Antibody mutations against Immunity protein 74

The target is Immunity protein 74, from Bacteroidota: MKITGTRSYILVEFDYRTIKIAGELTTTPAFYAYINSIKNWEPPYENMEVTNKEIEEIIKKVTEYNNPAFPIYFE

The starting antibody Fv, numbered sequentially along each chain, is: VH: EVQLQQSGAELVKPGASVKISCKASGYTYTAYEMNWVKQSRGKSLEWIGYISDDGDEINYNQRFKGKATLTVDKSSSTAYIQLNSLTSEDSAVYYCARDEFGTSLSMAYWGQGTSVTVSS VL: DIVMTQTTSSLSASLGDRVTISCRASQDIRKLLNWYQQKPDGTVKLLLYYANNLQSGVPSRFSGSGSGTDYSLTISNLEPEDIATYYCQQYFSDPLTFGGGTKLEIK

The predicted pose of the binder on its target:
Amino acid sequence: MKITGTRSYILVEFDYRTIKIAGELTTTPAFYAYINSIKNWEPPYENMEVTNKEIEEIIKKVTEYNNPAFPIYFE
Amino acid sequence: EVQLQQSGAELVKPGASVKISCKASGYTYTAYEMNWVKQSRGKSLEWIGYISDDGDEINYNQRFKGKATLTVDKSSSTAYIQLNSLTSEDSAVYYCARDEFGTSLSMAYWGQGTSVTVSS
Amino acid sequence: DIVMTQTTSSLSASLGDRVTISCRASQDIRKLLNWYQQKPDGTVKLLLYYANNLQSGVPSRFSGSGSGTDYSLTISNLEPEDIATYYCQQYFSDPLTFGGGTKLEIK
């Protein structure tokens, strides 16, 4: 799993697809990812919706991958 | 590994403009912010600003507003800085520096630097 | 702007020595501080982020400490490739600012 991002969103590589998750950087420091921004996979798979089961798995794997010096939290 | 390749040295006259490129290579689907940093001879580093890889977010150090313009060409993974109305005080090495999300957006990867010399 | 001060501008040490480079912020920056190495050829490399977290690929002989306004970089067991200038940088608030640098020479 690879996670890249900016101050306002992350890209999470998940199997053969990528998901863009909007969020907010804080000076804690941390990134707060918005669960309700998880909709469709990034191109070329943009016609596929991310299922609720997939959302749960993404949250679990991102949380397990977290850097304690810069954690990602889901809201 | 991420690599940043900057365009070559510039020798220009006062009042001119220059445009420096910084080409990123590495992963196809990556999100990052490209920072630009100035280093005058014998001096410390000054942060100029950043631009997101898609060009949608730009932030300038107030001291460089009007002097520097940051742009990106997403299709070629290339970021640019344009420096306007050059004076001898703009003579410096200019670095691009890509941040990395996993290190709390610290500047993890640096280009080789581009020397700009403004001569009368 | 937050002023970052590295009081020691240059430092000489012997191979195998332990050196400490200091950095002071003009206000509390809550450990939001990075360290960079600039080699004599101009090459710049991130060493540490969030005061004391080692960047991937950086030898464990580099370490960081500090909180509030006072921070330090420690290099143990100096090696010839450690000839460089070392910069601290705060990211607590914009604009991002760097210290003046500390040049390390091996005698």

All structures and outcomes here are computed predictions, and none comes from an assay.

1. Could S to I at heavy position 104, in CDR-H3, boost affinity for the target? No, predicted binding falls. Both side chains rest against target F70, but heavy L105 now loses target T6, and light Y49 loses its hydrogen bond to target N67. A branched, hydrophobic residue may sit awkwardly in this loop.

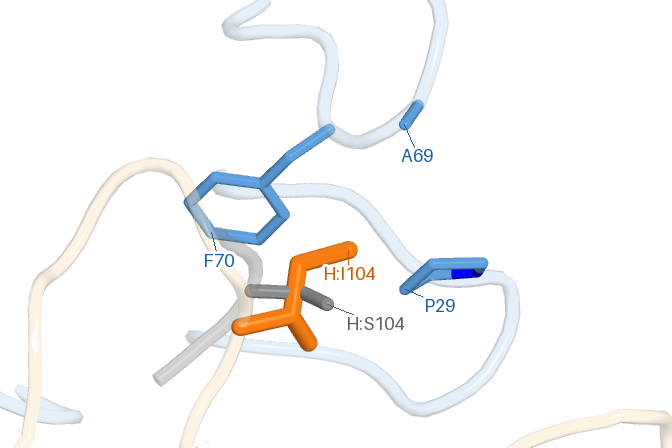
Heavy S to I at position 104 near target P29, A69 and F70, with the old side chain gray, the new one orange and target residues blue. These views use one predicted model apiece and draw its polar contacts as dashes; the text counts only contacts that most of the models share.

2. Does F to L at heavy position 101, in CDR-H3, raise, lower or preserve binding? It lowers it in the prediction. The ring nestles among target I3, T4, G5, I10, F31, F70 and I72, whereas leucine only grazes I3 and F70. Despite new contacts elsewhere, the smaller side chain probably leaves this largely hydrophobic pocket underfilled.

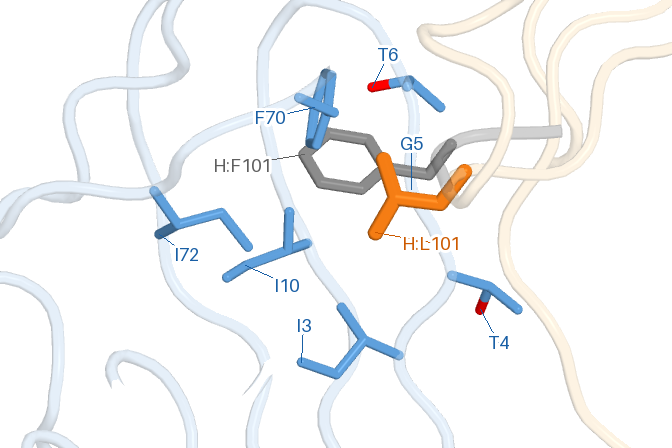
Heavy F to L at position 101, with target I3, I10, F70 and I72.

3. Up, down or flat: binding after Y to P at heavy position 29 and T to S at heavy position 30, in CDR-H1? Flat, as modelled. Heavy Y29 only brushes the target, so proline seems to give up little. Serine keeps threonine's contact with target T4, which heavy Y27 now also meets. Neither mutation is kept.

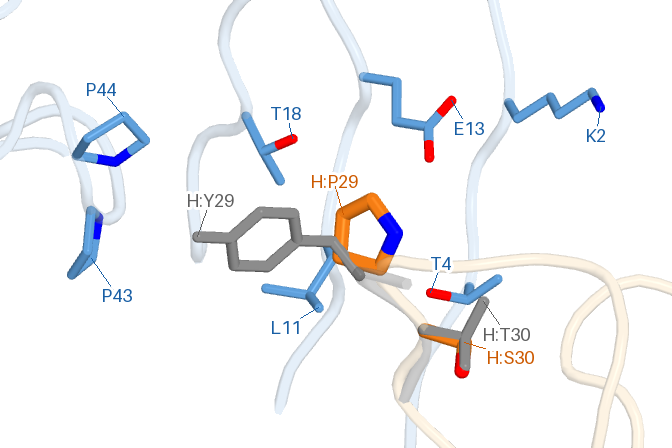
Heavy Y to P at position 29 and T to S at position 30, with target T4, L11 and E13.

4. Does R to N at light position 30, in CDR-L1, affect binding? It seems to: predicted binding improves. Arginine hydrogen-bonds to the backbone of target T27, while asparagine engages the backbone of both T27 and T28. A short amide may fit this loop better, even though light Y49 loses its bond to target N67. This variant becomes the working design.

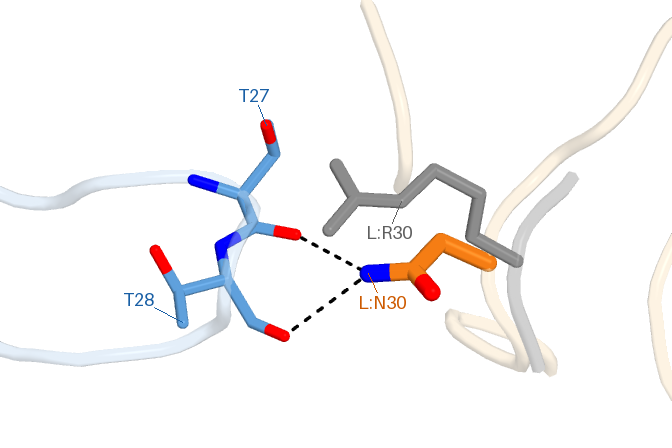
Light R to N at position 30, with target T27 and T28.

5. Would E to F at heavy position 57, in CDR-H2, together with Y to H at light position 50, in CDR-L2, mature affinity? No, predicted affinity erodes. Glutamate's hydrogen bonds to target T6 and S8 give way to a ring lying against S8. Histidine keeps target P29 but loses A69, and a salt bridge to target R7 passes from light D94 to heavy D99. Either mutation could be responsible.

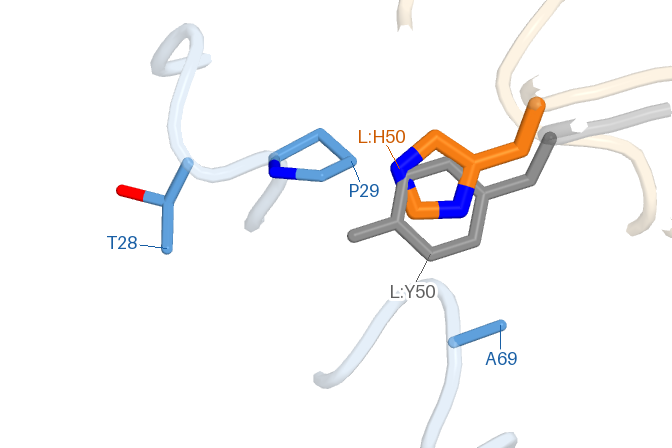
Light Y to H at position 50, with target T28, P29 and A69.

6. Could D to E at heavy position 53, in CDR-H2, strengthen binding? No, it is expected to stay level. In the working design, aspartate only skims target T6 and Y9, and the longer glutamate skims Y9 without gaining a firm partner.

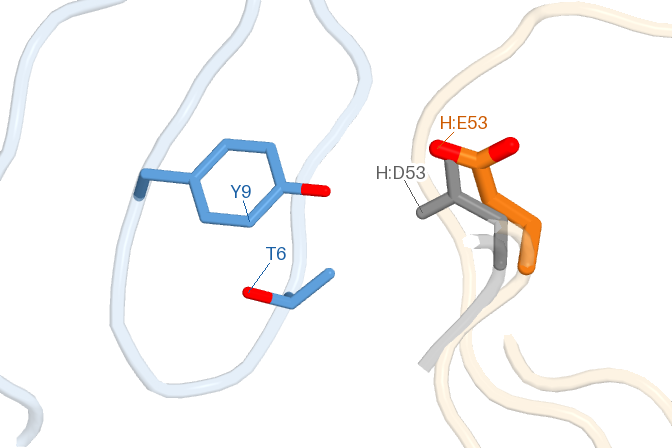
Heavy D to E at position 53, with target T6 and Y9.

7. Does T to S at heavy position 30, on its own, raise, lower or preserve binding? It preserves predicted binding. Both residues lie against target T4, so threonine's methyl group appears dispensable. The working design keeps threonine.

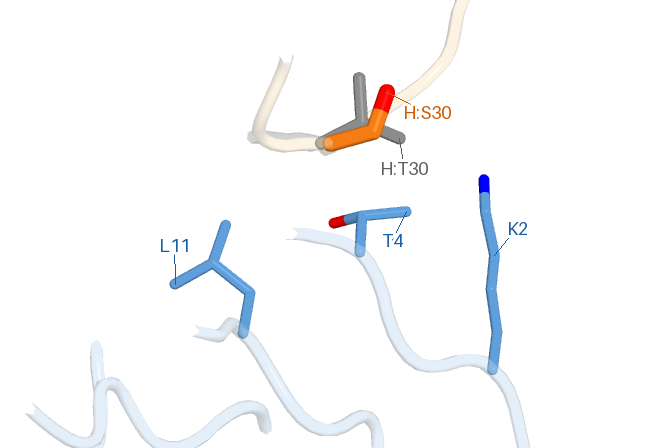
Heavy T to S at position 30, with target K2, T4 and L11.

8. Up, down or flat: binding after S to Q at heavy position 104? Up, in the prediction. Glutamine meets target F70 just as serine does, while heavy G102, heavy L105 and light Y50 lose target N67, L25 and A69, respectively. The contacts do not explain the gain, though a flexible polar side chain may suit this spot better than isoleucine. The mutation joins the working design.

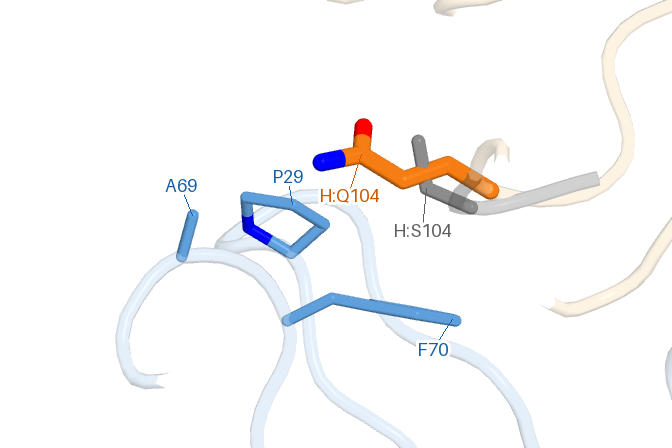
Heavy S to Q at position 104, with target P29, A69 and F70.

9. Do T to S at heavy position 30 and D to N at heavy position 53 together affect binding? They seem to: modelled binding improves. Serine keeps target T4 and adds a hydrogen bond to target K2. Heavy D53 bonds to target Y9 in the working design, but asparagine makes no lasting contact, and heavy D54 takes over that bond. Serine alone is neutral in variant 7 and asparagine is never tried alone, so the credit stays with the pair. Both are carried forward.

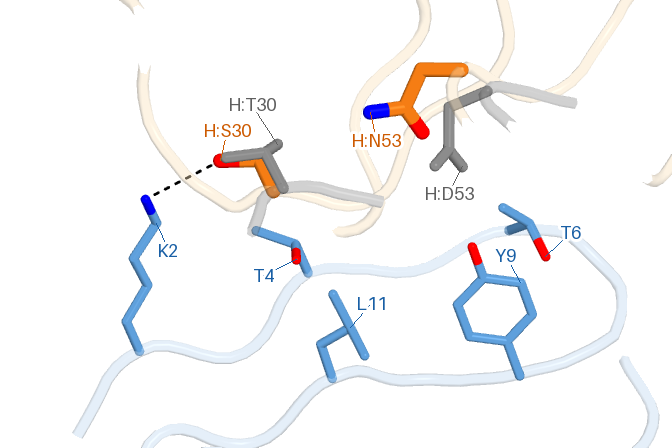
Heavy T to S at position 30 and D to N at position 53, with target K2, T4 and Y9.

10. Would L to K at light position 32, in CDR-L1, count as affinity maturation? No, computed affinity drops. Lysine keeps leucine's contacts with target T27 and P29 and adds a hydrogen bond to the T27 backbone. However, light N30 loses its bond to target T28, and light F92 loses target T27. The charged side chain probably unsettles its neighbours.

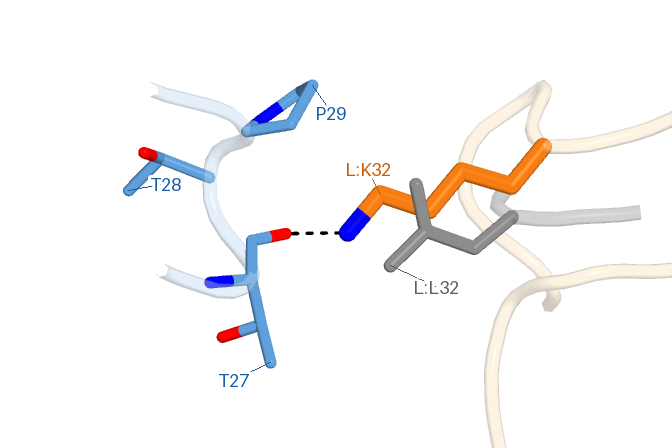
Light L to K at position 32, with target T27, T28 and P29.

11. Could N to Y at light position 53, in CDR-L2, boost affinity? No, predicted binding holds level. Asparagine has no stable partner on the target, and tyrosine reaches target A69, but that small surface apparently offers little.

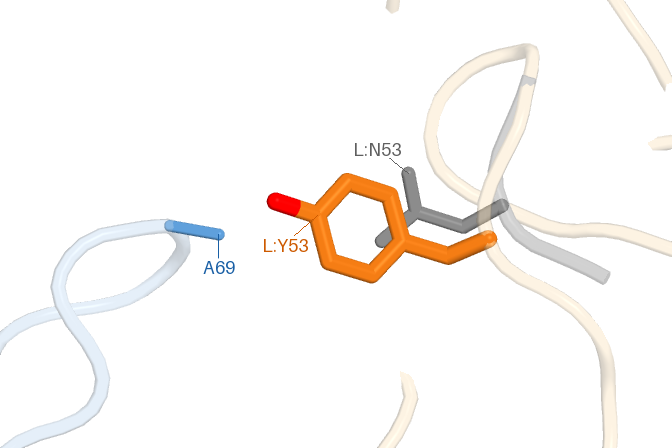
Light N to Y at position 53, with target A69.

12. Does F to Y at light position 92, in CDR-L3, raise, lower or preserve binding? It is predicted to preserve it. Either ring leans on target T27, and the added hydroxyl finds no hydrogen bond to the target.

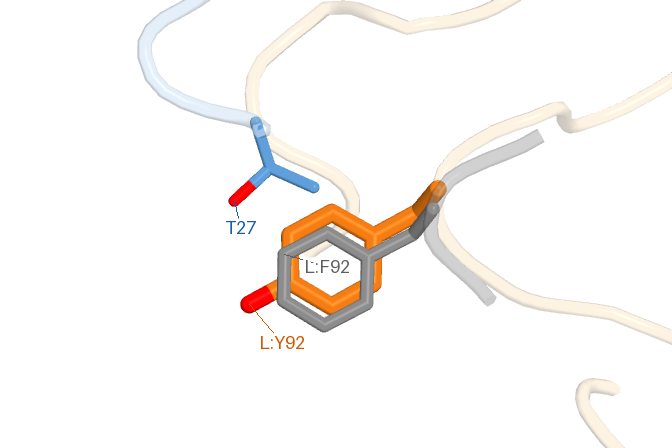
Light F to Y at position 92, with target T27.

13. Up, down or flat: binding after G to T at heavy position 102, in CDR-H3? Flat, by computation. Glycine has no persistent target contact in the working design, and threonine only grazes target I3. There seems to be room for a small side chain, but little to gain.

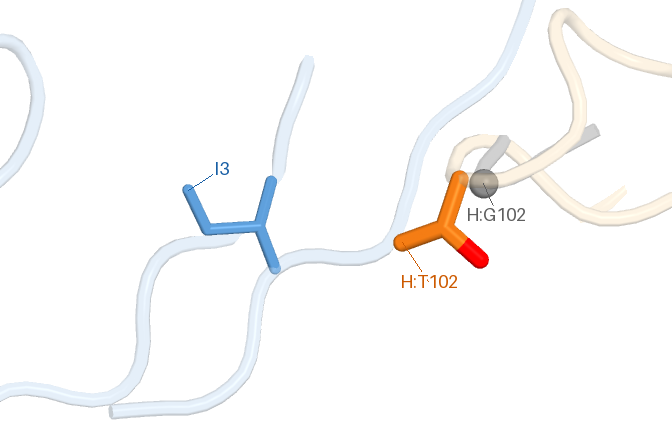
Heavy G to T at position 102, with target I3.

14. Does Q to N at light position 55, in CDR-L2, affect binding? It doesn't appear to in the model. Neither amide holds a contact with the target, so shortening the side chain plausibly goes unnoticed.

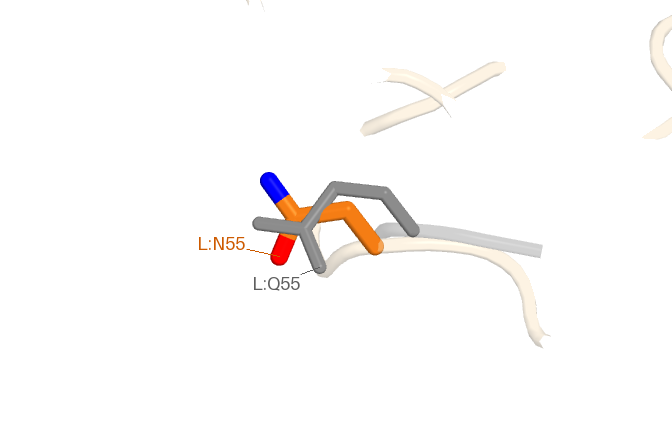
Light Q to N at position 55, with no target residue close enough to draw.

15. Would D to T at heavy position 54, in CDR-H2, mature affinity? No, predicted affinity stays flat. Aspartate's hydrogen bond to target Y9 fades to a faint touch with threonine, which suggests the bond contributes little. The working design retains aspartate.

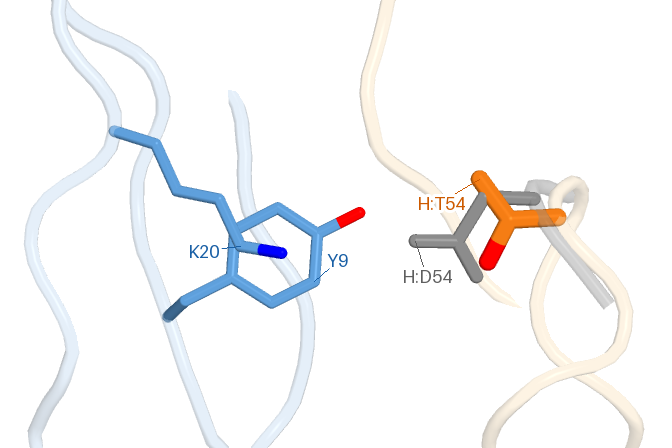
Heavy D to T at position 54, with target Y9 and K20.

16. Could F to W at light position 92 tighten binding? No, modelled binding is about the same. The larger ring still rests against target T27 and reaches nothing new. Like tyrosine, it seems interchangeable with phenylalanine here.

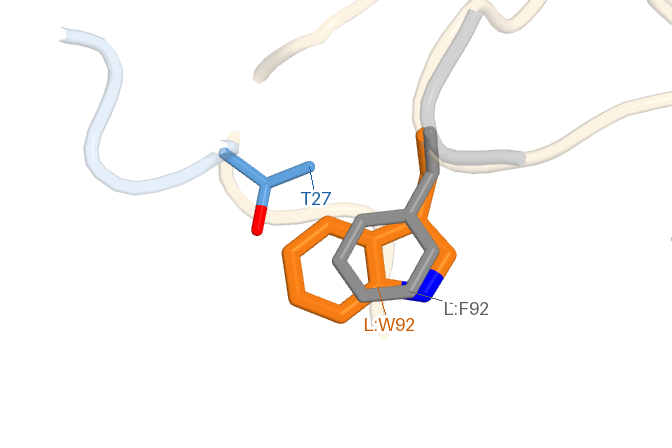
Light F to W at position 92, with target T27.

17. Does A to H at heavy position 31, in CDR-H1, raise, lower or preserve binding? It lowers predicted binding sharply. Alanine tucks against target T4, G5, Y9 and L11, while its backbone hydrogen-bonds to T4 and G5. Histidine keeps those bonds, but its packing shifts from T4 toward target T6 and K20. Heavy D54 trades its bond to target Y9 for a salt bridge with K20. The ring probably crowds a close fit.

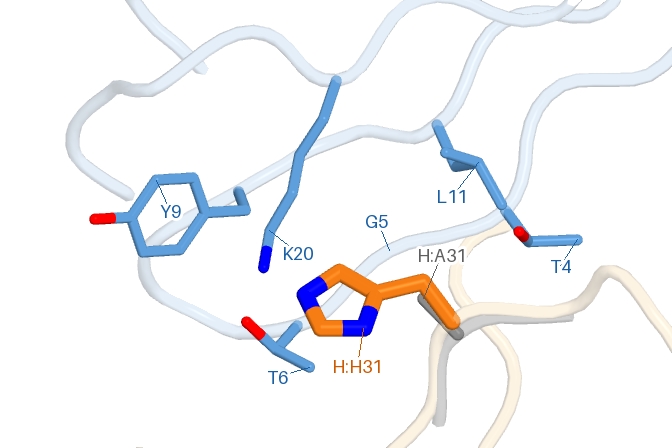
Heavy A to H at position 31, with target T4, G5, Y9, L11 and K20.

18. Up, down or flat: binding after A to R at heavy position 31? Far down, in the prediction. Arginine keeps all of alanine's contacts and adds a salt bridge with target E42, so the contacts alone do not explain the loss. Together with histidine, it suggests that bulk is costly against these target strands.

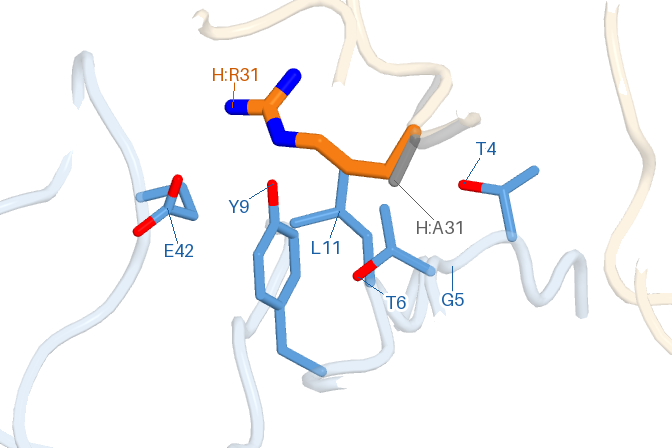
Heavy A to R at position 31, with target T4, G5, Y9, L11 and E42.

The best design is variant 9, which carries R to N at light position 30, and T to S, D to N and S to Q at heavy positions 30, 53 and 104. It is predicted to bind far better than the starting antibody, with a confidently modelled interface.

Its sequence is: VH: EVQLQQSGAELVKPGASVKISCKASGYTYSAYEMNWVKQSRGKSLEWIGYISNDGDEINYNQRFKGKATLTVDKSSSTAYIQLNSLTSEDSAVYYCARDEFGTQLSMAYWGQGTSVTVSS VL: DIVMTQTTSSLSASLGDRVTISCRASQDINKLLNWYQQKPDGTVKLLLYYANNLQSGVPSRFSGSGSGTDYSLTISNLEPEDIATYYCQQYFSDPLTFGGGTKLEIK

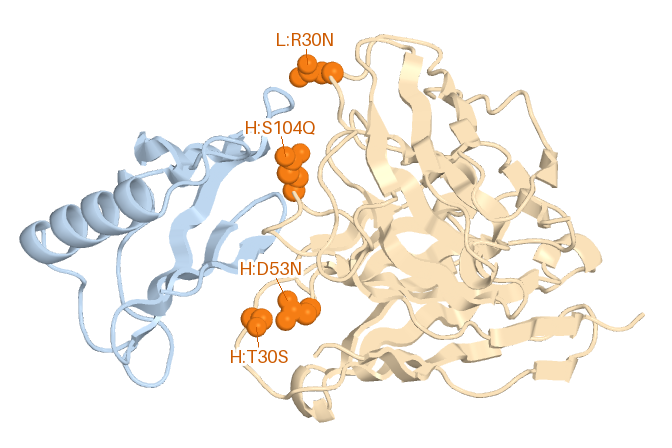
The final complex, with the target pale blue, the binder pale orange and side chains that differ from the start as orange spheres.

So what does this target want? The predictions favor a large aromatic side chain at heavy 101, filling the pocket around target I3, I10, F31, F70 and I72, and a small one at heavy 31, where the backbone bonds to target T4 and G5. Along the target's T27 to P29 loop, they favor asparagine at light 30, hydrophobic leucine at light 32, and any of F, Y or W at light 92. They prefer glutamine at heavy 104, beside target F70, and serine at heavy 30 paired with asparagine at heavy 53.

The modelled interface also surrounds target R7 with acidic heavy E33 and light D94 and with heavy Y50 and L105, though none of these is mutated. Heavy E57 and light Y50 look worth keeping, since replacing them together weakens predicted binding.

The predictions disfavor bulk at heavy 31, leucine at heavy 101, isoleucine at heavy 104 and lysine at light 32, even where the change brings a new hydrogen bond or salt bridge.